# Reading a minibinder interface on an EH domain

The target is the EH domain of UBA domain-containing protein 8 from Schizosaccharomyces pombe.

Target sequence: DRSNFYQLFSKIDNENKGYIVGGEAVPFFMASHLDSEELARIWDTVDTQDRGYIDKDEFAVAMEIIKLRLSGKSLASILAYDDNPTEPTMQQNLVSDDT

Starting minibinder sequence: QDIAEEAERQIEKYENSEEFIRAFARRARRLHREMGGGGELSEEEAARNLFRFFEIMRWILEDMRDSELFEFFIQLLRNAIEGVEEEIRAEQ

Predicted starting complex, target first:
Amino acid sequence: DRSNFYQLFSKIDNENKGYIVGGEAVPFFMASHLDSEELARIWDTVDTQDRGYIDKDEFAVAMEIIKLRLSGKSLASILAYDDNPTEPTMQQNLVSDDT
Amino acid sequence: QDIAEEAERQIEKYENSEEFIRAFARRARRLHREMGGGGELSEEEAARNLFRFFEIMRWILEDMRDSELFEFFIQLLRNAIEGVEEEIRAEQ
């Protein structure tokens, strides 16, 4: 799956910038039929630096989330599974935020 | 019978429909704002992104038929068309 999503990314990023902006991702997000709240959650998850654009790895994660969602898994289940790889999302950072 | 031939017919039909293109662009701009995609998405950019989406779907139909993701991409194409048609009907 990952290599196929990289090929898709290269077709979207036809100028080879190394990233795509939100507007370029929208047709693929829209095609999921997920509501805008869920799509905002997905976008926010993958746009890790909150820059308004994503690279090929972030795009591939977004497409994997959408594929799992369309297979019937809940977004909560998918994101809990996905939260571990590189950036643990733990409430302790928000609650005991003195460090 | 042939999923790829039907998909190609649908792409040709909708890429030549001004009503579809405009409705896609309105829906895309609304979603872009609502999902927080960053910056502004113009109607012209949204239309260009639709044509790129269709161009990519044609590439998938010709070059990725053996991909394990082929059915997923076909589902995305069908969903995109259905979603825009539903938008058009809701606006009437």
């Amino acid at each position: 799956d990952r290599s196929n999503f990289y090929q898709l990314f290269s077709k979207i990023d036809n100028e080879n910038k190394g990233y795509i902006v939100g507007g370029e991702a929208v047709p693929f997000f829209m095609a999921s039929h997920l509501d805008s709240e869920e799509l905002a959650r997905i976008w926010d998850t993958v746009d890790t630096q909150d820059r308004g654009y994503i690279d090929k790895d972030e795009f591939a994660v977004a497409m994997e989330i959408i594929k799992l969602r369309l297979s019937g898994k809940s977004l909560a289940s998918i994101l809990a599974y996905d939260d571990n790889p590189t950036e643990p999302t733990m409430q302790q950072n928000l609650v005991s935020d003195d460090t | 019978q042939d999923i790829a031939e039907e998909a190609e017919r649908q792409i040709e039909k909708y890429e030549n429909s001004e009503e579809f293109i405009r409705a896609f662009a309105r829906r895309a701009r609304r979603l872009h704002r609502e999902m927080g995609g960053g910056g502004e998405l113009s109607e012209e950019e949204a239309a260009r992104n639709l044509f790129r989406f269709f161009e990519i779907m044609r590439w998938i139909l010709e070059d990725m038929r053996d991909s394990e993701l082929f059915e997923f991409f076909i589902q995305l194409l069908r969903n995109a068309i259905e979603g825009v048609e539903e938008e058009i009907r809701a606006e009437q």

All structures and binding outcomes here are computed predictions, not measurements.

## The binder's helices and connecting loops

Q: Binder Met35 lies against target Gly22, Val26, Phe29, Ala40 and Trp43, while binder Met64 and Leu69 both touch target Asn4. Is Met35Ser/Met64Gln/Leu69Asn neutral for binding?

A: No, it is predicted to be detrimental. Both new loop residues form hydrogen bonds, but Ser35 reaches only target Ala40. Vacating that hydrophobic patch probably costs more than the bonds repay. The starting sequence remains the working design.

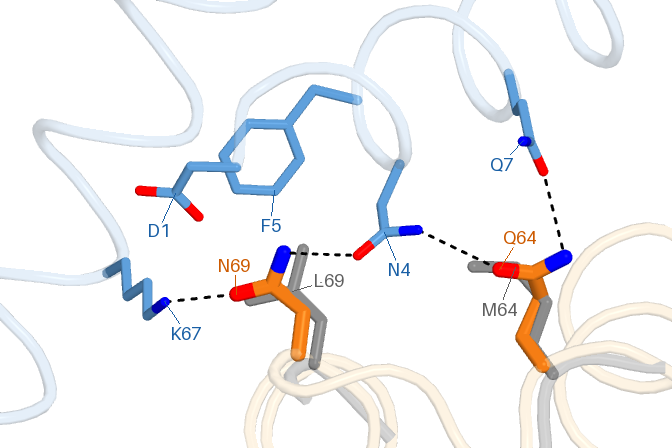
Leu69Asn/Met64Gln near target Asn4, Gln7 and Lys67, with old side chains gray, new ones orange and target residues blue. Dashes in these pictures mark polar contacts in a single prediction; some don't hold up in repeat predictions, and the text doesn't count them.

Q: In binder helix 3, Ile56 contacts target Leu8, Lys11, Ile12 and Phe28, while binder Ile60 has no stable target partner. Is binding lost with Ile56Val/Ile60Val?

A: No, a slight gain is predicted, and this becomes the working design. Val56 keeps the same partners, and binder Met57 and Trp59 newly reach target Phe28 and Leu8, respectively. Smaller side chains may let the helix settle more snugly.

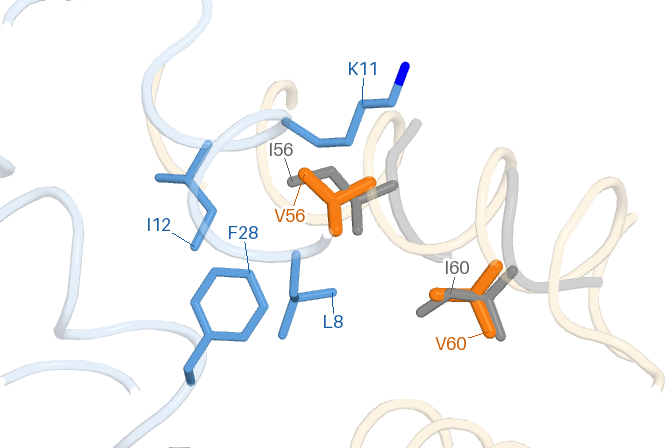
Ile56Val/Ile60Val beside target Leu8, Lys11, Ile12 and Phe28.

Q: Binder Leu69, in a loop, and Phe72, in helix 4, both rest on target Phe5 and Lys67. Could Leu69Ile/Phe72Trp boost affinity?

A: No, predicted binding stays level, and the edits are dropped. Trp72 adds target Met63, while Ile69 gives up target Asp1 and Lys67. The gain and losses may cancel.

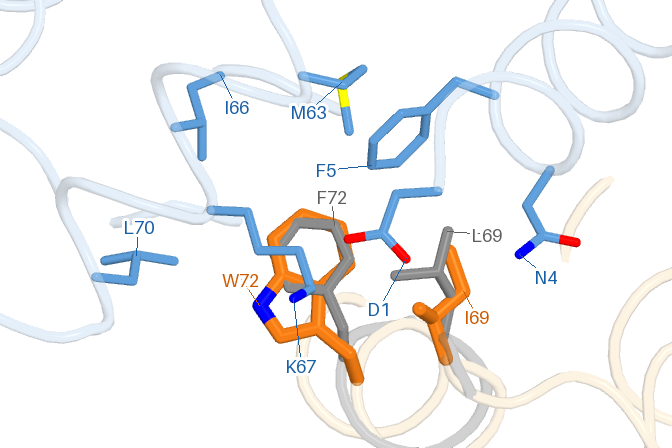
Leu69Ile/Phe72Trp among target Phe5, Met63, Ile66 and Lys67.

Q: Binder Glu34, in helix 2, hydrogen-bonds to target Ser36, and binder Arg52, in helix 3, touches target Ile12 and Asn14. Would Glu34His/Arg52Glu be worth keeping?

A: No, modelled binding declines. His34 loses the hydrogen bond, and Glu52 leaves its partners and sits near target Glu24. Repulsion between these negative charges plausibly contributes.

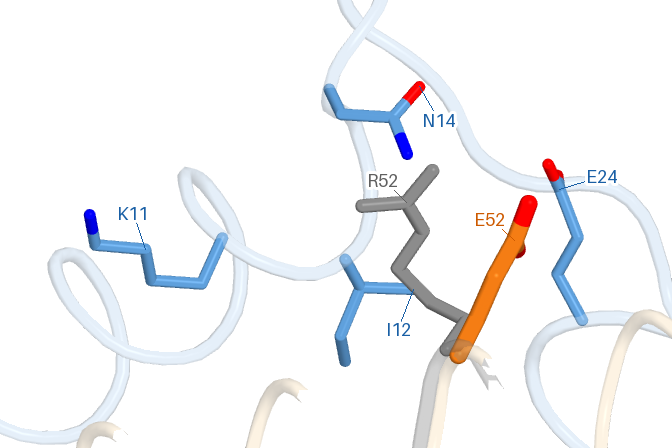
Arg52Glu near target Ile12, Asn14 and Glu24.

Q: Binder Ala28, in helix 2, grazes target Val26 and Met30, and binder Leu69 touches target Phe5 and Lys67. In binder helix 4, Asn79 hydrogen-bonds with target Ala31 and His33. How would you describe the impact of Ala28Trp/Leu69Lys/Asn79Gln?

A: Negative, according to the prediction. Trp28 presses against target Gly23, Val26 and Pro27, Lys69 loses target Lys67, and Gln79 bonds to target Ser32 instead. The bulky tryptophan may displace helix 2, since binder Leu31 and Met35 both lose target Phe29.

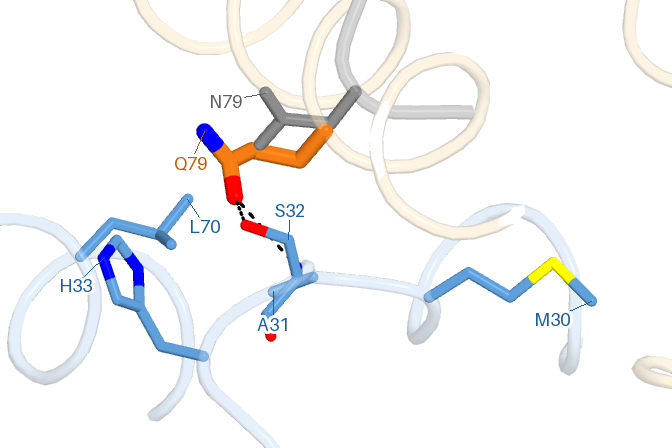
Asn79Gln beside target Ala31, Ser32, His33 and Leu70.

Q: Binder Leu31, in helix 2, meets target Phe29, Met30, Ser36 and Leu39. Binder Trp59 covers target Gln7, Leu8 and Lys11, and binder Phe72 touches target Phe5, Ile66 and Lys67. Is the Leu31Val/Trp59Gln/Phe72Leu variant worth pursuing?

A: Not for binding, which is predicted to stay about the same. Each smaller residue covers less surface, with Val31 touching target Val26 and Met30. A new salt bridge from binder Asp63 to target Lys11 may compensate.

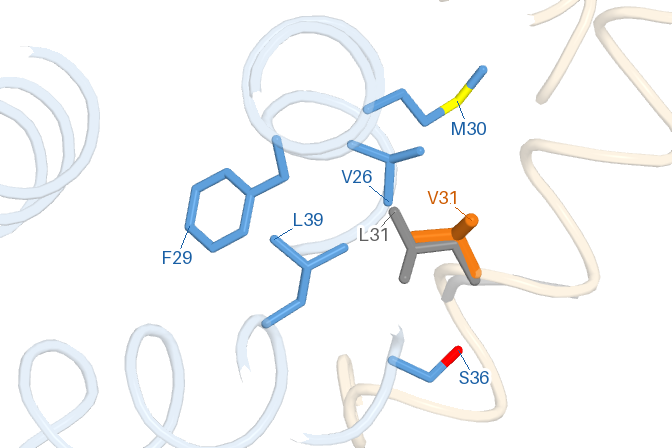
Leu31Val among target Val26, Phe29, Met30 and Leu39.

Q: Binder Glu34 bonds to target Ser36, binder Arg52 touches target Ile12 and Asn14, and binder Phe73 rests on target Phe5 and Leu8. Is Glu34Thr/Arg52Leu/Phe73Leu a neutral change?

A: Yes, it is predicted to be neutral, so the working design stands. Thr34 loses the hydrogen bond, Leu52 keeps target Ile12, and Leu73 only skims target Leu8. Neither that bond nor a positive charge at binder position 52 seems essential, which points toward repulsion as the trouble with Glu52.

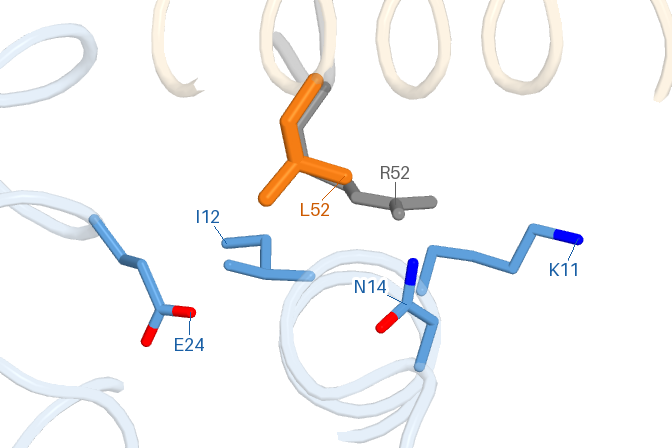
Arg52Leu near target Ile12, Asn14 and Glu24.

Q: In the binder loop, Met64 touches target Asn4, and binder Leu69 meets target Asp1, Asn4, Phe5 and Lys67. Is binding lost with Met64Leu/Leu69Asn?

A: No, predicted binding is preserved, though the edits are not adopted. Leu64 makes only faint contact, while Asn69 hydrogen-bonds to target Asn4 and Lys67, perhaps making up for lost packing. Its tolerance here casts more suspicion on Met35Ser in the first variant.

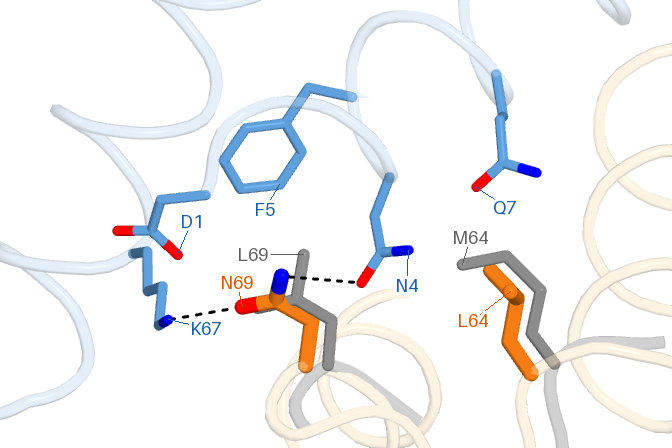
Met64Leu/Leu69Asn near target Asn4, Phe5, Gln7 and Lys67.

## Around target Pro27, Ala31 and Trp43

Q: Binder Ala28 brushes target Val26 and Met30, binder Arg52 lies on target Ile12 and Asn14, and binder Asn79 bonds with target Ala31 and His33. Could Ala28Leu/Arg52Asn/Asn79Phe strengthen binding?

A: No, it is expected to reduce binding. Leu28 contacts target Val26 and Pro27, and Asn52 hydrogen-bonds to the arginine's former partners, but Phe79 offers only packing. Lost bonds at binder position 79 or crowding at 28 could each be responsible.

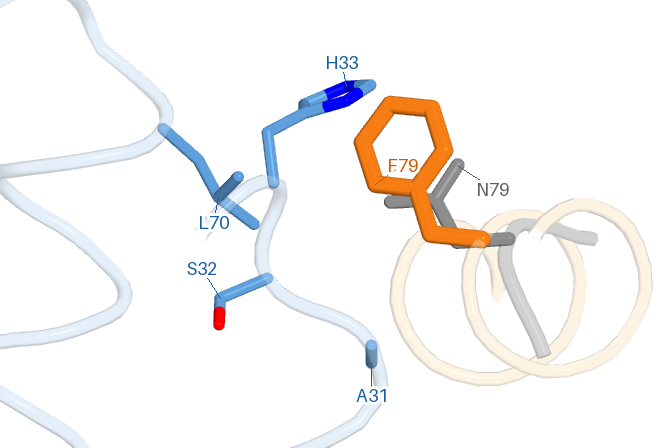
Asn79Phe beside target Ala31, His33 and Leu70.

Q: Binder His32 touches target Gly22 and Val26, binder loop residue Gly37 grazes target Trp43, and binder Ala80, in helix 4, meets only target Ala31. Would His32Gln/Gly37Ala/Ala80Leu be worth keeping?

A: Yes, predicted binding improves, and this becomes the working design. Gln32 retains target Val26, Ala37 settles on target Trp43, and Leu80 spans target Pro27, Met30 and Ala31. The added nonpolar coverage probably outweighs a lost backbone hydrogen bond from binder Gly36, though no edit can be credited alone.

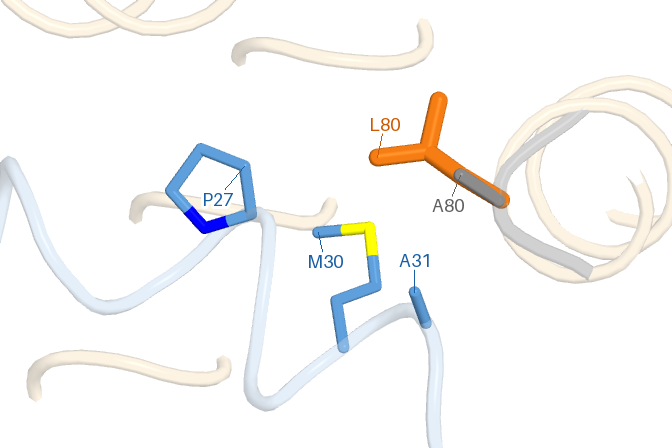
Ala80Leu beside target Pro27, Met30 and Ala31.

Q: Binder Ala37 now rests on target Trp43, while binder Gly38 and Val84 lightly touch target Gly52 and Met30, respectively. What impact would you expect from Ala37Ile/Gly38Gln/Val84Trp?

A: The computed impact is negative. Ile37 adds target Gly22, Gln38 bonds to target Asp50, and Trp84 lies on target Met30. However, binder Met35 loses target Ala40 and Trp43, suggesting that a bulkier loop unseats it.

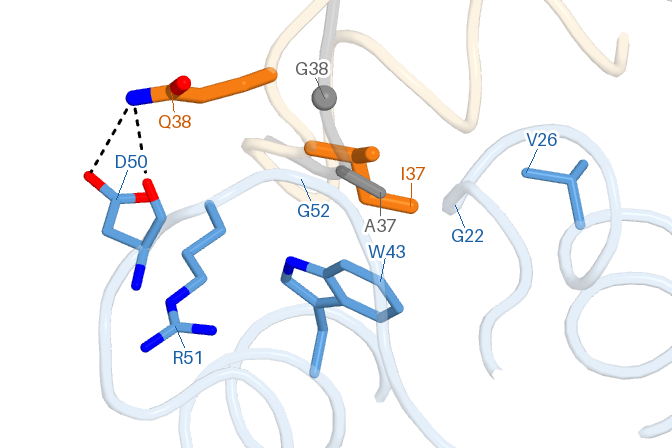
Ala37Ile/Gly38Gln near target Gly22, Trp43, Asp50 and Gly52.

## Along binder helices 2 and 3

Q: In binder helix 3, Phe54 has no lasting target contact, while Trp59 covers target Gln7, Leu8 and Lys11. Is the Phe54Leu/Trp59Phe variant worth pursuing?

A: Not for binding, as the prediction barely moves. Leu54 likewise stays off the target, and Phe59 keeps only target Lys11. As with Gln59 earlier, the large indole ring appears dispensable.

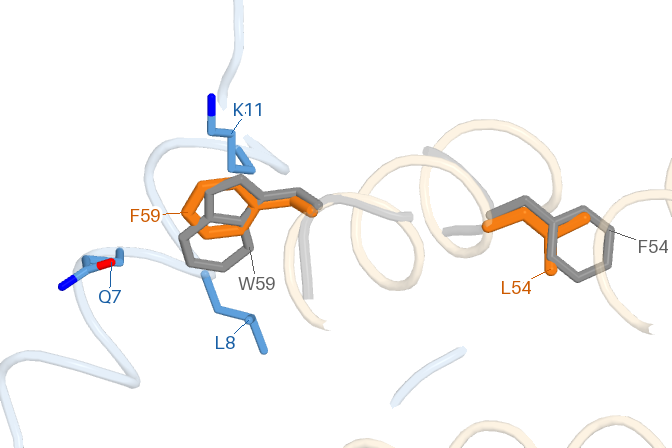
Phe54Leu/Trp59Phe with target Gln7, Leu8 and Lys11.

Q: Binder Leu31 sits against target Met30, Ser36 and Leu39, while binder Gly38 and Met57 skim target Gly52 and Phe28, respectively. Is Leu31Asp/Gly38Gln/Met57Tyr neutral for binding?

A: No, it is predicted to be severely detrimental. Asp31 retains only target Leu39, Gln38 bonds to the backbone of target Asp50, and Tyr57 stays marginal. Stripping water from a charged group in a greasy site is costly, which could explain why Asp31 fares differently from Val31, although the other edits may contribute.

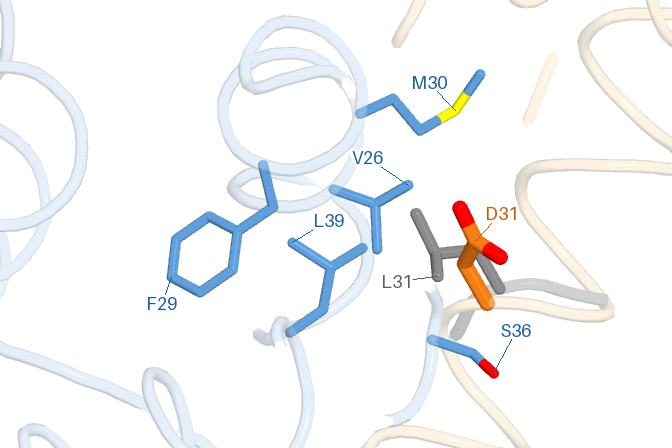
Leu31Asp among target Phe29, Met30, Ser36 and Leu39.

Q: Binder Phe24 covers target Pro27 and Met30, binder Met35 nestles among target Phe29, Leu39, Ala40 and Trp43, and binder Phe73 meets target Phe5 and Leu8. Is binding lost with Phe24Trp/Met35Phe/Phe73Ile?

A: Yes, modelled binding declines sharply. Trp24 and Phe35 keep their partners and add target Val26, while Ile73 only grazes target Leu8, as the tolerated Leu73 does. The contacts do not explain so large a drop, though the bigger, rigid rings may strain the fit of helix 2.

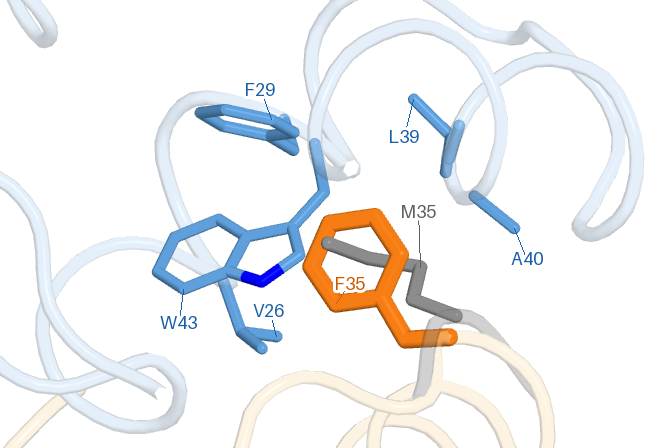
Met35Phe among target Val26, Phe29, Leu39, Ala40 and Trp43.

## Around target Phe5, Phe28 and Lys67

Q: Binder Trp59 lies on target Gln7, Leu8 and Lys11, binder Leu69 touches target Asn4, Phe5 and Lys67, and binder Gln75 has no regular target partner. Could Trp59Phe/Leu69Asp/Gln75Arg boost affinity?

A: Yes, a slight boost is predicted, and this becomes the working design. Asp69 forms a salt bridge with target Lys67 and a hydrogen bond to target Asn4, while Arg75, in helix 4, bonds to the backbone of target Leu70. These polar links are the likelier source, since Phe59 loses target Leu8 and also appears in a neutral variant.

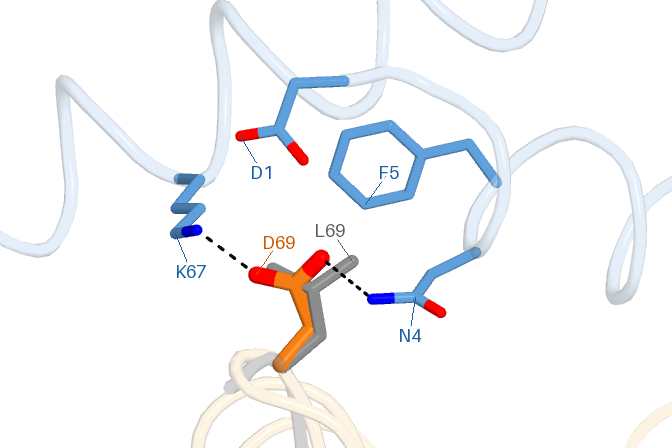
Leu69Asp near target Asn4, Phe5 and Lys67.

Q: Binder Arg52 touches target Ile12 and Asn14, binder Phe53 covers target Pro27 and Phe28, and binder Glu68 brushes target Asn4. Would Arg52Ala/Phe53Met/Glu68Ser be worth keeping?

A: Not especially; predicted binding hardly changes. Ala52 loses contact, Met53 holds the same partners, and Ser68 stays peripheral. A flexible hydrophobic chain apparently can stand in for the ring here.

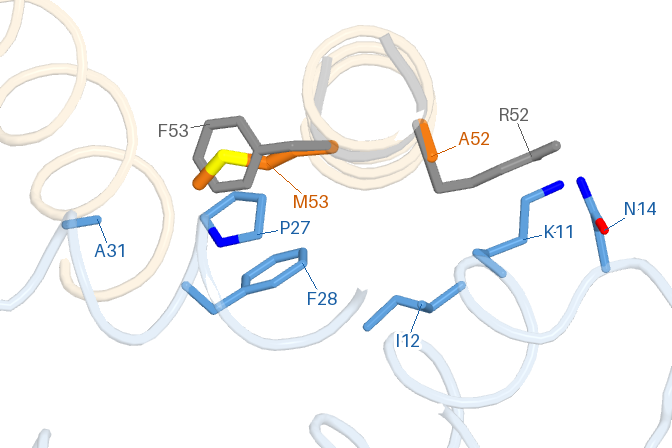
Arg52Ala/Phe53Met near target Ile12, Asn14, Pro27 and Phe28.

Q: Binder Ala28 just reaches target Val26 and Met30, and binder Phe72 lies against target Phe5, Ile66, Lys67 and Leu70. How would you describe the impact of Ala28Val/Phe72Trp?

A: Negative, by prediction. Val28 presses on target Val26 and Pro27, Trp72 keeps the same partners, and binder Asp69 loses target Phe5. Because Trp72 is tolerated in an earlier variant, extra bulk at binder position 28 is the stronger suspect.

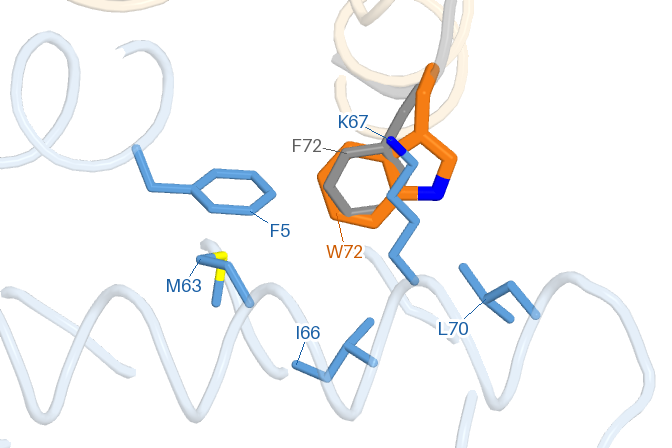
Phe72Trp among target Phe5, Ile66, Lys67 and Leu70.

## The whole interface

The best design carries Ile56Val/Ile60Val, His32Gln/Gly37Ala/Ala80Leu and Trp59Phe/Leu69Asp/Gln75Arg. It is predicted to bind far better than the starting design, with a confidently modelled interface.

Final sequence: QDIAEEAERQIEKYENSEEFIRAFARRARRLQREMGAGGELSEEEAARNLFRFFEVMRFVLEDMRDSEDFEFFIRLLRNLIEGVEEEIRAEQ

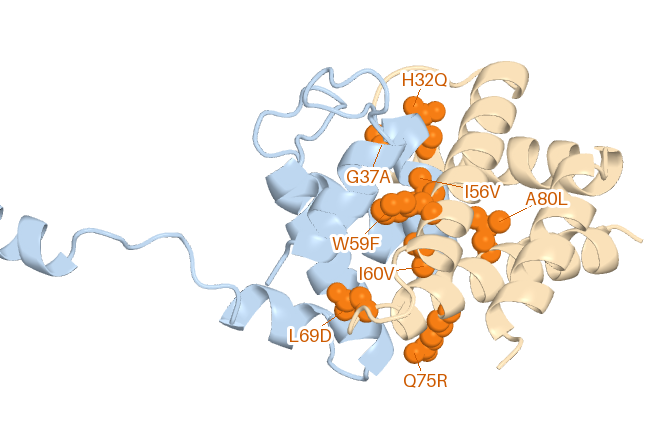
The final complex, with the target pale blue, the binder pale orange and side chains that differ from the start as orange spheres.

Because every variant combines edits, the preferences of single positions are inferences. The predictions favor a hydrophobic center with carefully sized side chains. Binder Leu31 and a flexible Met35 cover the patch around target Met30, Leu39 and Trp43, with a small binder Ala37 alongside. Binder Phe24, Phe53, Leu76 and Leu80 surround target Pro27, Phe28, Met30 and Ala31, while binder Val56, Phe72 and Phe73 extend the nonpolar surface toward target Leu8 and Phe5.

At the edges, the predictions favor matched polar groups: binder Asp69 facing target Lys67 and Asn4, binder Arg75 reaching the backbone of target Leu70, and binder Asn79 bonding with target Ala31 and His33. Binder position 59 accepts varied side chains.

On the binder, the predictions argue against anything larger than alanine at 28, aspartate at 31, serine or phenylalanine at 35, added bulk at 37 and 38, replacing Asn79, and a negative charge at 52 beside target Glu24.